User: The target is an SGNH hydrolase-type esterase domain-containing protein from Bacteroidales: MKHLFFALLYFFATVATAQTLSEYPDFERYQKDNERIIQNKTYPKVIFIGNSITDGWASKRPVFFTGHQFLGRGISGQTSPQLLLRFQKDVIDLKPKAVVINIGTNDIAENTGKYSIEYTVSNIKSMVELAKSHKIKVYLSSVLPVDVYPWRKDITDAVKQIYELNVRIRQLAKAKHVHYIDYFSEMSKENGGMIDEYTYDGVHPTDKGYEVMEKIVLSAIK

The starting design is an 87-residue minibinder: SMSVKEVFEMLKALKELFLAFKDELDEEEKQKFYKVFRQFVKAFRRAKKKENNEESEKLKKKLKKDIKEVFADNPEGEEEALAELYQ

Co-folded model of the target and the binder:
Amino acid sequence: MKHLFFALLYFFATVATAQTLSEYPDFERYQKDNERIIQNKTYPKVIFIGNSITDGWASKRPVFFTGHQFLGRGISGQTSPQLLLRFQKDVIDLKPKAVVINIGTNDIAENTGKYSIEYTVSNIKSMVELAKSHKIKVYLSSVLPVDVYPWRKDITDAVKQIYELNVRIRQLAKAKHVHYIDYFSEMSKENGGMIDEYTYDGVHPTDKGYEVMEKIVLSAIK
Amino acid sequence: SMSVKEVFEMLKALKELFLAFKDELDEEEKQKFYKVFRQFVKAFRRAKKKENNEESEKLKKKLKKDIKEVFADNPEGEEEALAELYQ
């Protein structure tokens, strides 16, 4: 009887949907550490949320984070909608004084679908509004300079797209009365890519690249 | 999240469900089933990345056979499901 077939198929579809929803933002990545922080009430001063650039920052330079009561919540490969989905669990619930948001490069690289600057800016705006509603100070950082994404060499206008997104992020920061952190100006070379010493693949920072970012962000966060 | 074995058992149950009813389903209804089945093939691949060992490799070979059986009358769907599994 076909109604039994569809009742069972609906059950499987529900399970598949639930599995996909939790995996897309990767809620599990920080779940145990978040539980530890909440239970022990060891809330960070500043959370850095983002993608592989933030993920690598915390892993390569842990003393910068622990020495300032900073917490890294980067996940490699993530786009702005993925960050928005986990923003409650990985920022808001941890009660920081401030959040630094670095997101957009993987949106331009199309990791989770066709790039739309309006969609990316809308997601960042939503994160700003969520943070402000919980009295969390917001710092929006520039997307770092990229000439070519090594995994998407078919994208030939990355420099232009990053410039336009950074204009929109700066405008959003001004409109929402939140801070803007300009990494781009000190890290870009003439062709719009990242200075060679600051990156090992044109996208991800070296230790020297992170040292520049640390000086800039510490100057901005009082 | 589900282990490799748990996802495989879901795929096996889906195969048995489909084979029991396939002669009563029209093409649109079969496509709804194939969509759900492929979602679990994707879940299997993701779980296997976390549990990449001899047991999960054995289950992958069994799943390949199950895909061929489920998609026997849908060669384009078979190709898509195998591409997902071996991605």
């Amino acid at each position: 009887m076909k109604h039994l077939f569809f009742a069972l198929l609906y059950f499987f579809a529900t399970v598949a949907t639930a599995q996909t929803l939790s995996e897309y933002p990767d809620f599990e990545r920080y779940q145990k550490d978040n539980e530890r922080i909440i239970q022990n009430k060891t809330y960070p001063k500043v959370i850095f949320i983002g993608n592989s650039i933030t993920d690598g920052w915390a892993s390569k330079r842990p003393v910068f984070f622990t020495g300032h009561q900073f917490l890294g919540r980067g996940i490699s490969g993530q786009t702005s909608p993925q960050l928005l989905l986990r923003f409650q669990k990985d920022v808001i619930d941890l009660k920081p004084k401030a959040v630094v948001i670095n997101i957009g490069t993987n949106d331009i690289a199309e990791n989770t679908g066709k790039y739309s600057i309006e969609y990316t800016v809308s997601n960042i705006k939503s994160m700003v509004e969520l943070a402000k509603s919980h009295k969390i100070k917001v710092y929006l950082s520039s997307v770092l300079p990229v000439d070519v994404y090594p995994w998407r060499k078919d994208i030939t206008d990355a420099v232009k797209q990053i410039y336009e997104l950074n204009v929109r992020i700066r405008q959003l920061a001004k409109a929402k009365h939140v801070h803007y952190i300009d990494y781009f100006s000190e890290m870009s070379k003439e062709n719009g890519g990242m200075i060679d010493e600051y990156t090992y693949d044109g996208v991800h920072p070296t230790d020297k690249g992170y040292e520049v970012m640390e000086k800039i962000v510490l100057s901005a966060i009082k | 999240s589900m282990s490799v074995k748990e996802v495989f058992e879901m795929l096996k149950a889906l195969k048995e469900l489909f084979l029991a009813f396939k002669d009563e389903l029209d093409e649109e209804e079969k496509q709804k089933f194939y969509k759900v089945f492929r979602q679990f093939v994707k879940a299997f691949r993701r779980a296997k990345k976390k549990e990449n060992n001899e047991e999960s490799e054995k289950l992958k070979k069994k799943l390949k056979k199950d895909i061929k059986e489920v998609f026997a009358d849908n060669p384009e769907g078979e190709e898509e499901a195998l591409a997902e599994l071996y991605q």

Where does it sit?

Reply: Its helices 1 and 2 lie along the target's hydrophobic N-terminal helix, covering F5, L9, F12, V15 and A16, with salt bridges to target K2 and E23 at either end. Every verdict on binding comes from a prediction of the interface, so structures and outcomes alike are computed, not measured.

User: Binder loop residue L25 rests on target F5 and F6. L to R at position 25: keep or toss, binding-wise?

Reply: Toss; predicted binding worsens. The design finds no reliable pose, probably because a charged side chain suits those aromatic rings poorly.

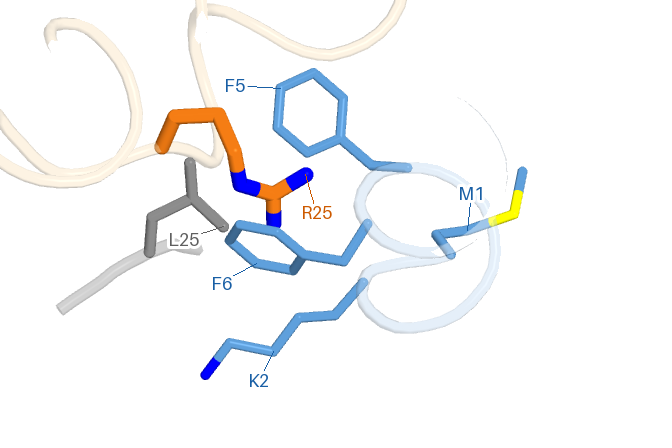
L to R at position 25, with the old side chain gray, the new one orange, and target M1, K2, F5 and F6 blue. The close-ups each come from a single predicted structure, whose polar contacts are dashed; the text goes by what most predictions agree on, which may be fewer bonds.

User: In binder helix 1, A13 touches target F12. In helix 2, V36 contacts target L9, F12 and A13, and F40 contacts target F12, V15 and A16. Is a design with A to F at position 13, V to S at 36 and F to M at 40 a stronger binder than the running best?

Reply: No, it is predicted to be weaker, and its placement is uncertain. Crowding or lost hydrophobic packing around target F12 could be responsible, but no single substitution can be blamed.

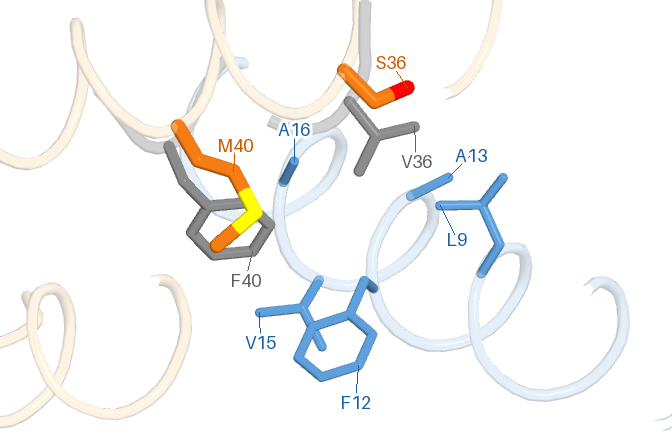
F to M at position 40 and V to S at 36, overlaid on the earlier pose beside target L9, F12, A13, V15 and A16.

User: Binder K32, in helix 2, only grazes target F6 and L9. What happens to binding with K to I at position 32?

Reply: It is predicted to go up, making this the running best. Isoleucine also just brushes those residues, though it may suit their oily surroundings better. Among the changes elsewhere, binder R38 gains a hydrogen bond to the target's W151 backbone, and binder E79 a salt bridge to target K153.

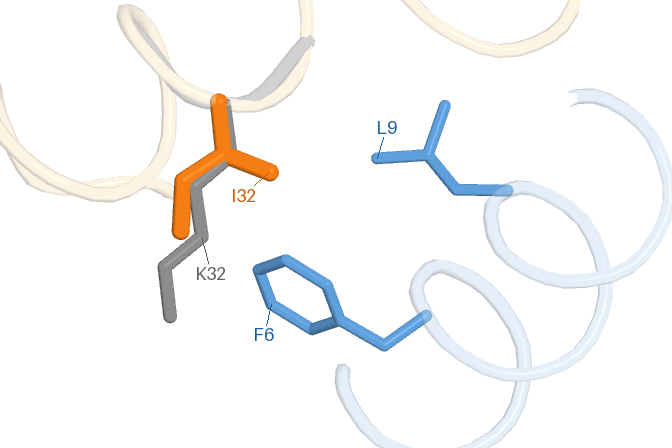
K to I at position 32 near target F6 and L9, with the old binder overlaid on the new pose.

User: Binder loop residue M2 contacts target V15 and Q19, and L17 in helix 1 contacts target F5 and L8. E29 in helix 2 touches target F6 and forms a salt bridge with K2. With M to L at position 2, L to F at 17 and E to W at 29, is binding stronger or weaker?

Reply: Far weaker in the prediction, with no dependable pose. Added bulk and the loss of the salt-bridging glutamate are plausible causes, but their effects cannot be separated.

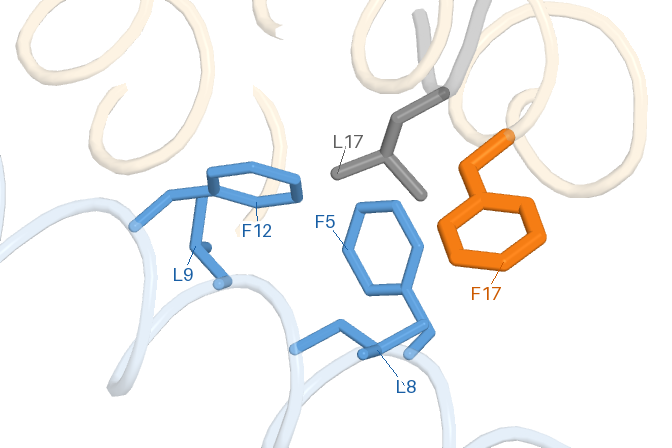
L to F at position 17, with target F5, L8, L9 and F12.

User: Binder M10, in helix 1, lies against target F12 and V15. Is the design with M to H at position 10 worse at binding than the running best?

Reply: Yes, it is modelled as worse, and no clear binding arrangement emerges. The more polar, less flexible histidine probably fits this hydrophobic patch badly.

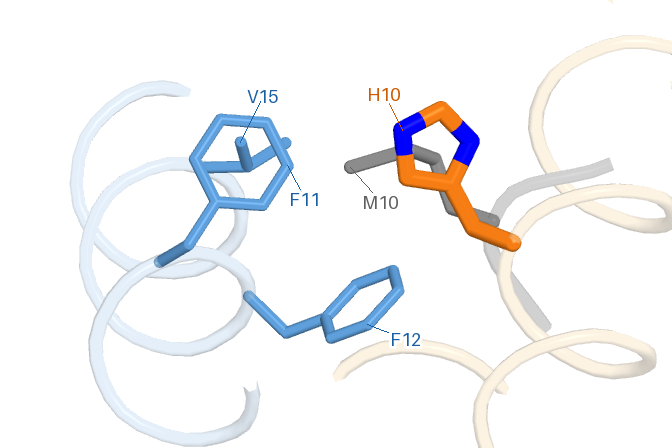
M to H at position 10, with target F11, F12 and V15.

User: Binder K42, in helix 2, hydrogen-bonds to the backbone of target N111. K to T at position 42: keep or toss?

Reply: Either. Predicted binding is about the same, so the running best retains lysine. Threonine makes no lasting target contact, suggesting that the bond contributes little.

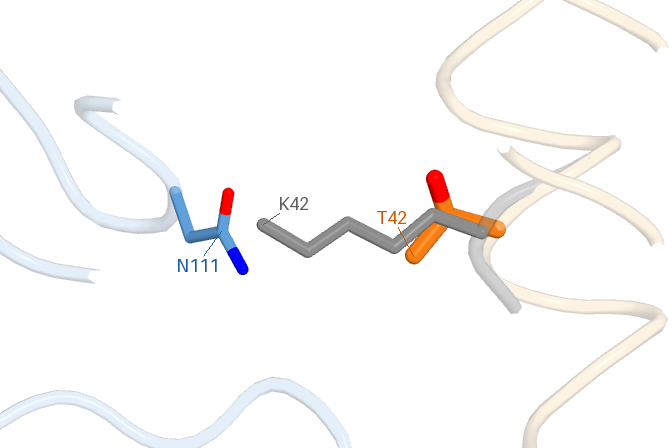
K to T at position 42, with target N111.

User: Binder A43, in helix 2, scarcely reaches target Q19. Does A to I at position 43 give a stronger binder than the running best?

Reply: Yes, stronger as modelled, and it carries forward. Isoleucine nestles against target A16 and Q19, although binder M2 loses its backbone hydrogen bond to the latter. The larger side chain probably fills space that alanine leaves empty.

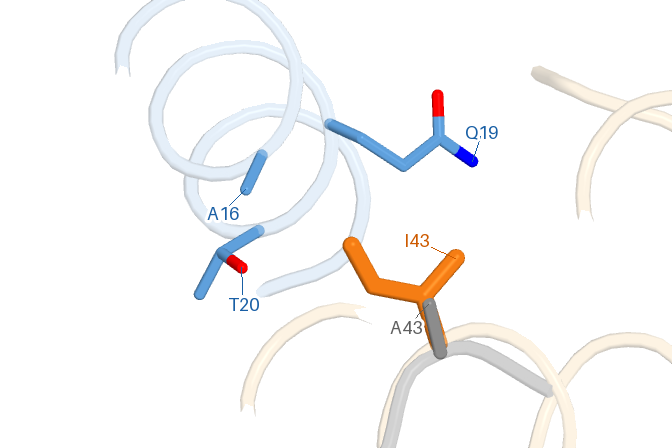
A to I at position 43, with target A16, Q19 and T20.

User: In binder helix 1, L14 touches target F12, and F21 touches target M1 and F5. The binder's terminal Q87 rests on target W151. What happens with L to I at position 14, F to Q at 21 and Q to E at 87?

Reply: Binding is expected to go down. I14 still meets target F12, but Q21 keeps only target F5, and E87 has no stable partner. Salt bridges from binder K50 to target E23 and binder E79 to target K153 also disappear. These losses may outweigh contacts gained elsewhere, though each substitution's share is unknown.

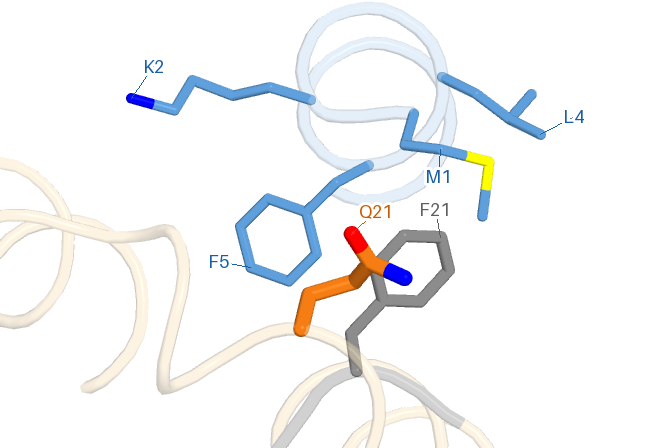
F to Q at position 21, with target M1, K2, L4 and F5.

User: Binder E84, in helix 4, skims target W151. With E to I at position 84, is the design stronger or weaker than the running best?

Reply: Neither, it is predicted to be about on par, so E84 stays. Isoleucine settles against target W151 and binder R46 gains a salt bridge to target E23, without evident benefit.

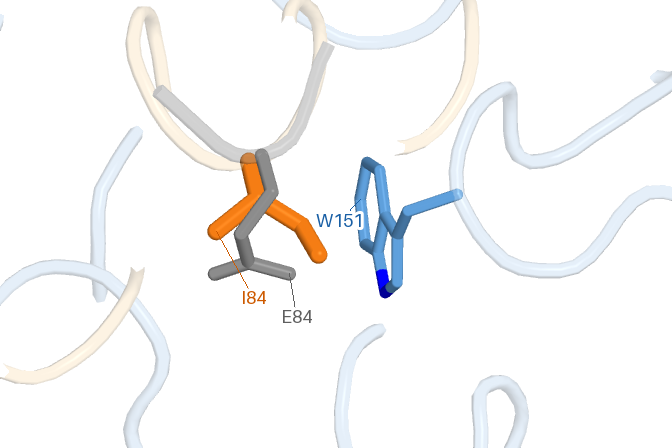
E to I at position 84, with target W151.

User: In binder helix 2, F33 contacts target F5 and L9, and K50 forms salt bridges with target E23 and D26. Binder loop residue N74 has no regular target contact. Is binding worse with F to V at position 33, K to R at 50 and N to D at 74?

Reply: No, it's predicted to be far better, and all three carry forward. V33 keeps the same partners, and D74 has none. R50 retains both salt bridges, adds one to target E28 and lies against target E28 and R29. Binder R46 pairs with target E23, and binder Q87 hydrogen-bonds to target S76 and G77. Arginine's broad charged group plausibly suits the acidic cluster, but this design does not isolate it.

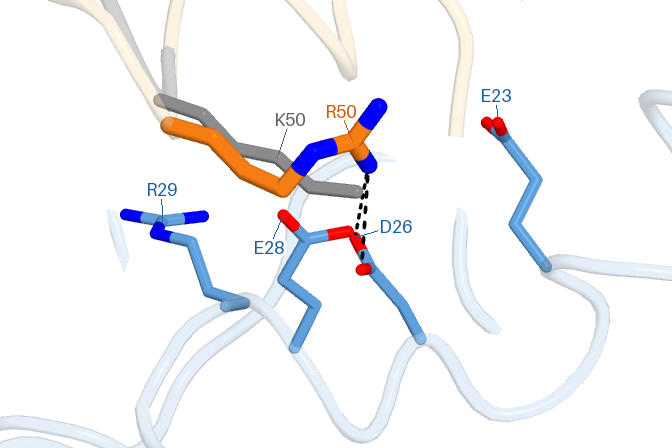
K to R at position 50, with target E23, D26, E28 and R29.

User: Binder D74 has no steady partner on the target. D to N at position 74, restoring the starting residue: keep or toss?

Reply: Keep; computed binding improves. Asparagine has no partner either, so contacts don't explain the result. It does suggest that the preceding gain comes from position 33, position 50 or both.

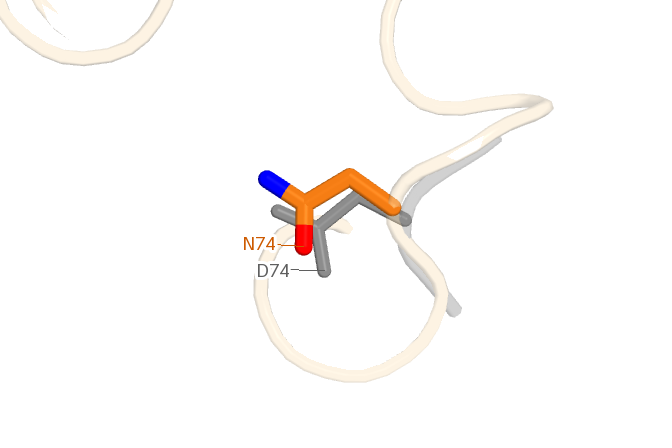
D to N at position 74, with no target residue near enough to draw.

User: Binder K49, in helix 2, lies against target R29 and D55. Does K to T at position 49 give a stronger binder than the running best?

Reply: No, far weaker by prediction. Threonine touches and hydrogen-bonds to target R29 but loses D55. Binder R45 gains a hydrogen bond to target S76, while binder Q87 loses its bonds to target S76, G77 and N111. Lysine's reach and positive charge near the aspartate probably matter.

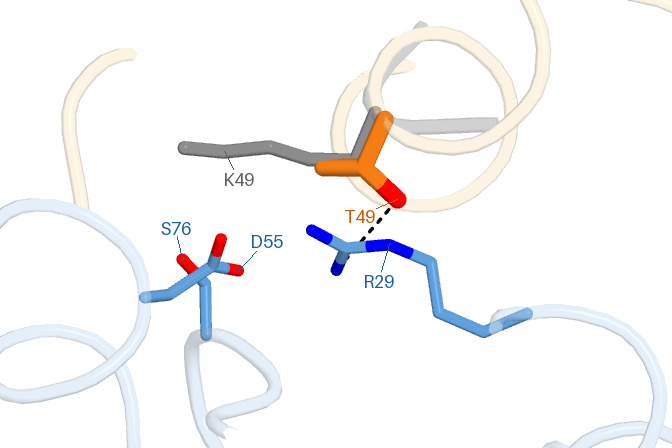
K to T at position 49, with target R29, D55 and S76.

User: Binder L14, in helix 1, sits against target F12. What happens to binding with L to Y at position 14?

Reply: It likely goes down, according to the prediction. Tyrosine reaches target L9 as well as F12, but its bulk or hydroxyl may sit awkwardly on this hydrophobic face.

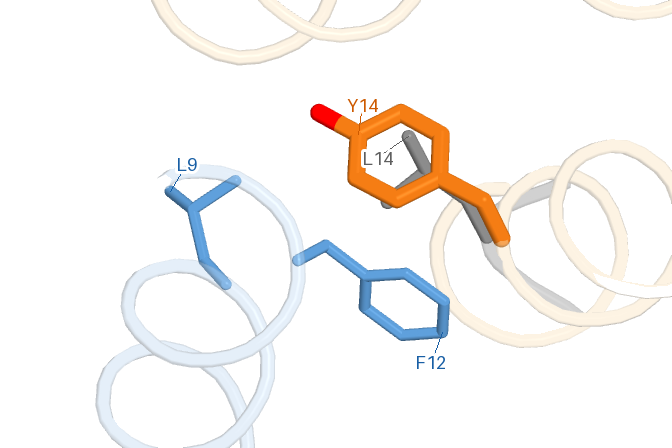
L to Y at position 14, with target L9 and F12.

User: The binder's terminal Q87 hydrogen-bonds to target S76, G77 and N111 and rests on G77 and W151. With Q to H at position 87, is binding stronger or weaker?

Reply: Weaker, as computed. Histidine keeps most of those contacts but bonds to target N106 instead of N111, and binder E84 gains contact with target W151. Glutamine's flexible amide may fit this polar site better.

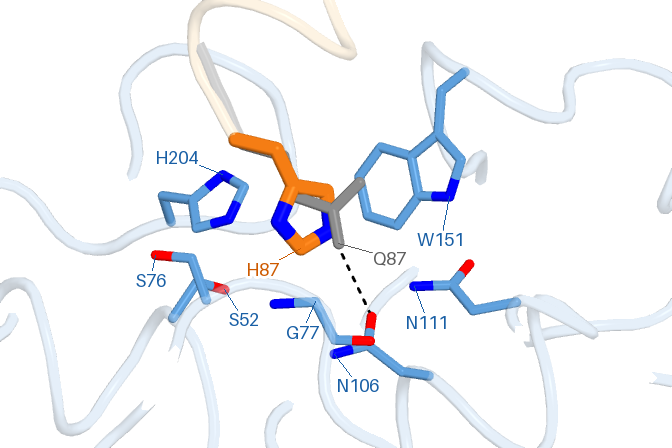
Q to H at position 87, with target residues including S76, G77, N106, N111 and W151.

User: In the running best, E84 in helix 4 makes only glancing contact with target W151. Is E to I at position 84 worse for binding in this background?

Reply: No, it's predicted to be better, and it is kept. Isoleucine lies against target W151, while hydrogen bonds from binder R38 to target W151 and binder Q87 to target N111 drop out. Binder E80 also no longer sits close to the like-charged target D154. Hydrophobic packing and reduced repulsion may help, but since the same substitution is neutral earlier, the benefit seems to depend on the rest of the binder.

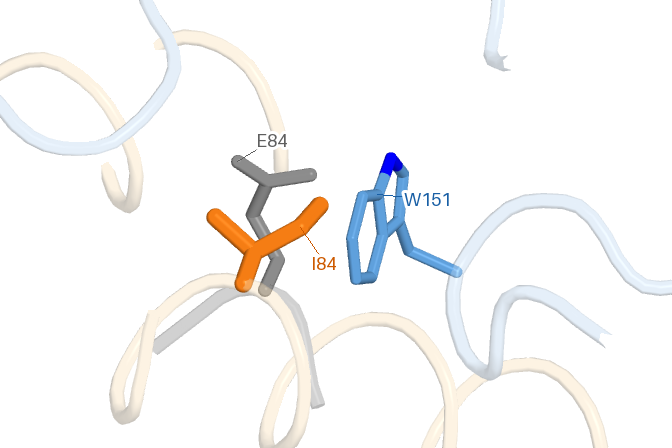
E to I at position 84, beside target W151.

User: Which design is best overall?

Reply: The one combining K to I at position 32, F to V at 33, A to I at 43, K to R at 50 and E to I at 84. Its interface is confidently modelled, and its predicted binding is far better than the start's: SMSVKEVFEMLKALKELFLAFKDELDEEEKQIVYKVFRQFVKIFRRAKKRENNEESEKLKKKLKKDIKEVFADNPEGEEEALAILYQ

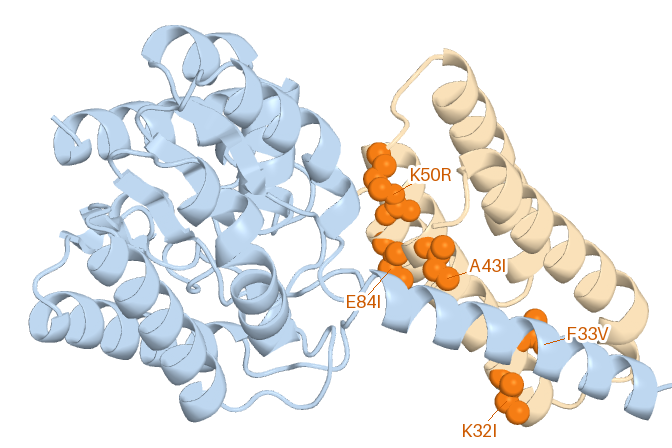
The final complex, with the target pale blue, the binder pale orange and side chains that differ from the start as orange spheres.

User: What does this target want from a binder?

Reply: The predictions favor a hydrophobic face along the target's N-terminal helix, built from binder M10, L14, L17, F21, L25, V33, V36, F40 and I43, with I32 at its edge. Beyond it, they favor long, positive side chains: binder K49 by target D55, and R46 and R50 at the target's acidic E23, D26 and E28 cluster. In that setting, binder I84 suits target W151, and Q87 suits the target's S76 and G77 loop.

They disfavor arginine at binder position 25, histidine at 10 or 87, tyrosine at 14, aspartate at 74 and especially the short, uncharged threonine at 49.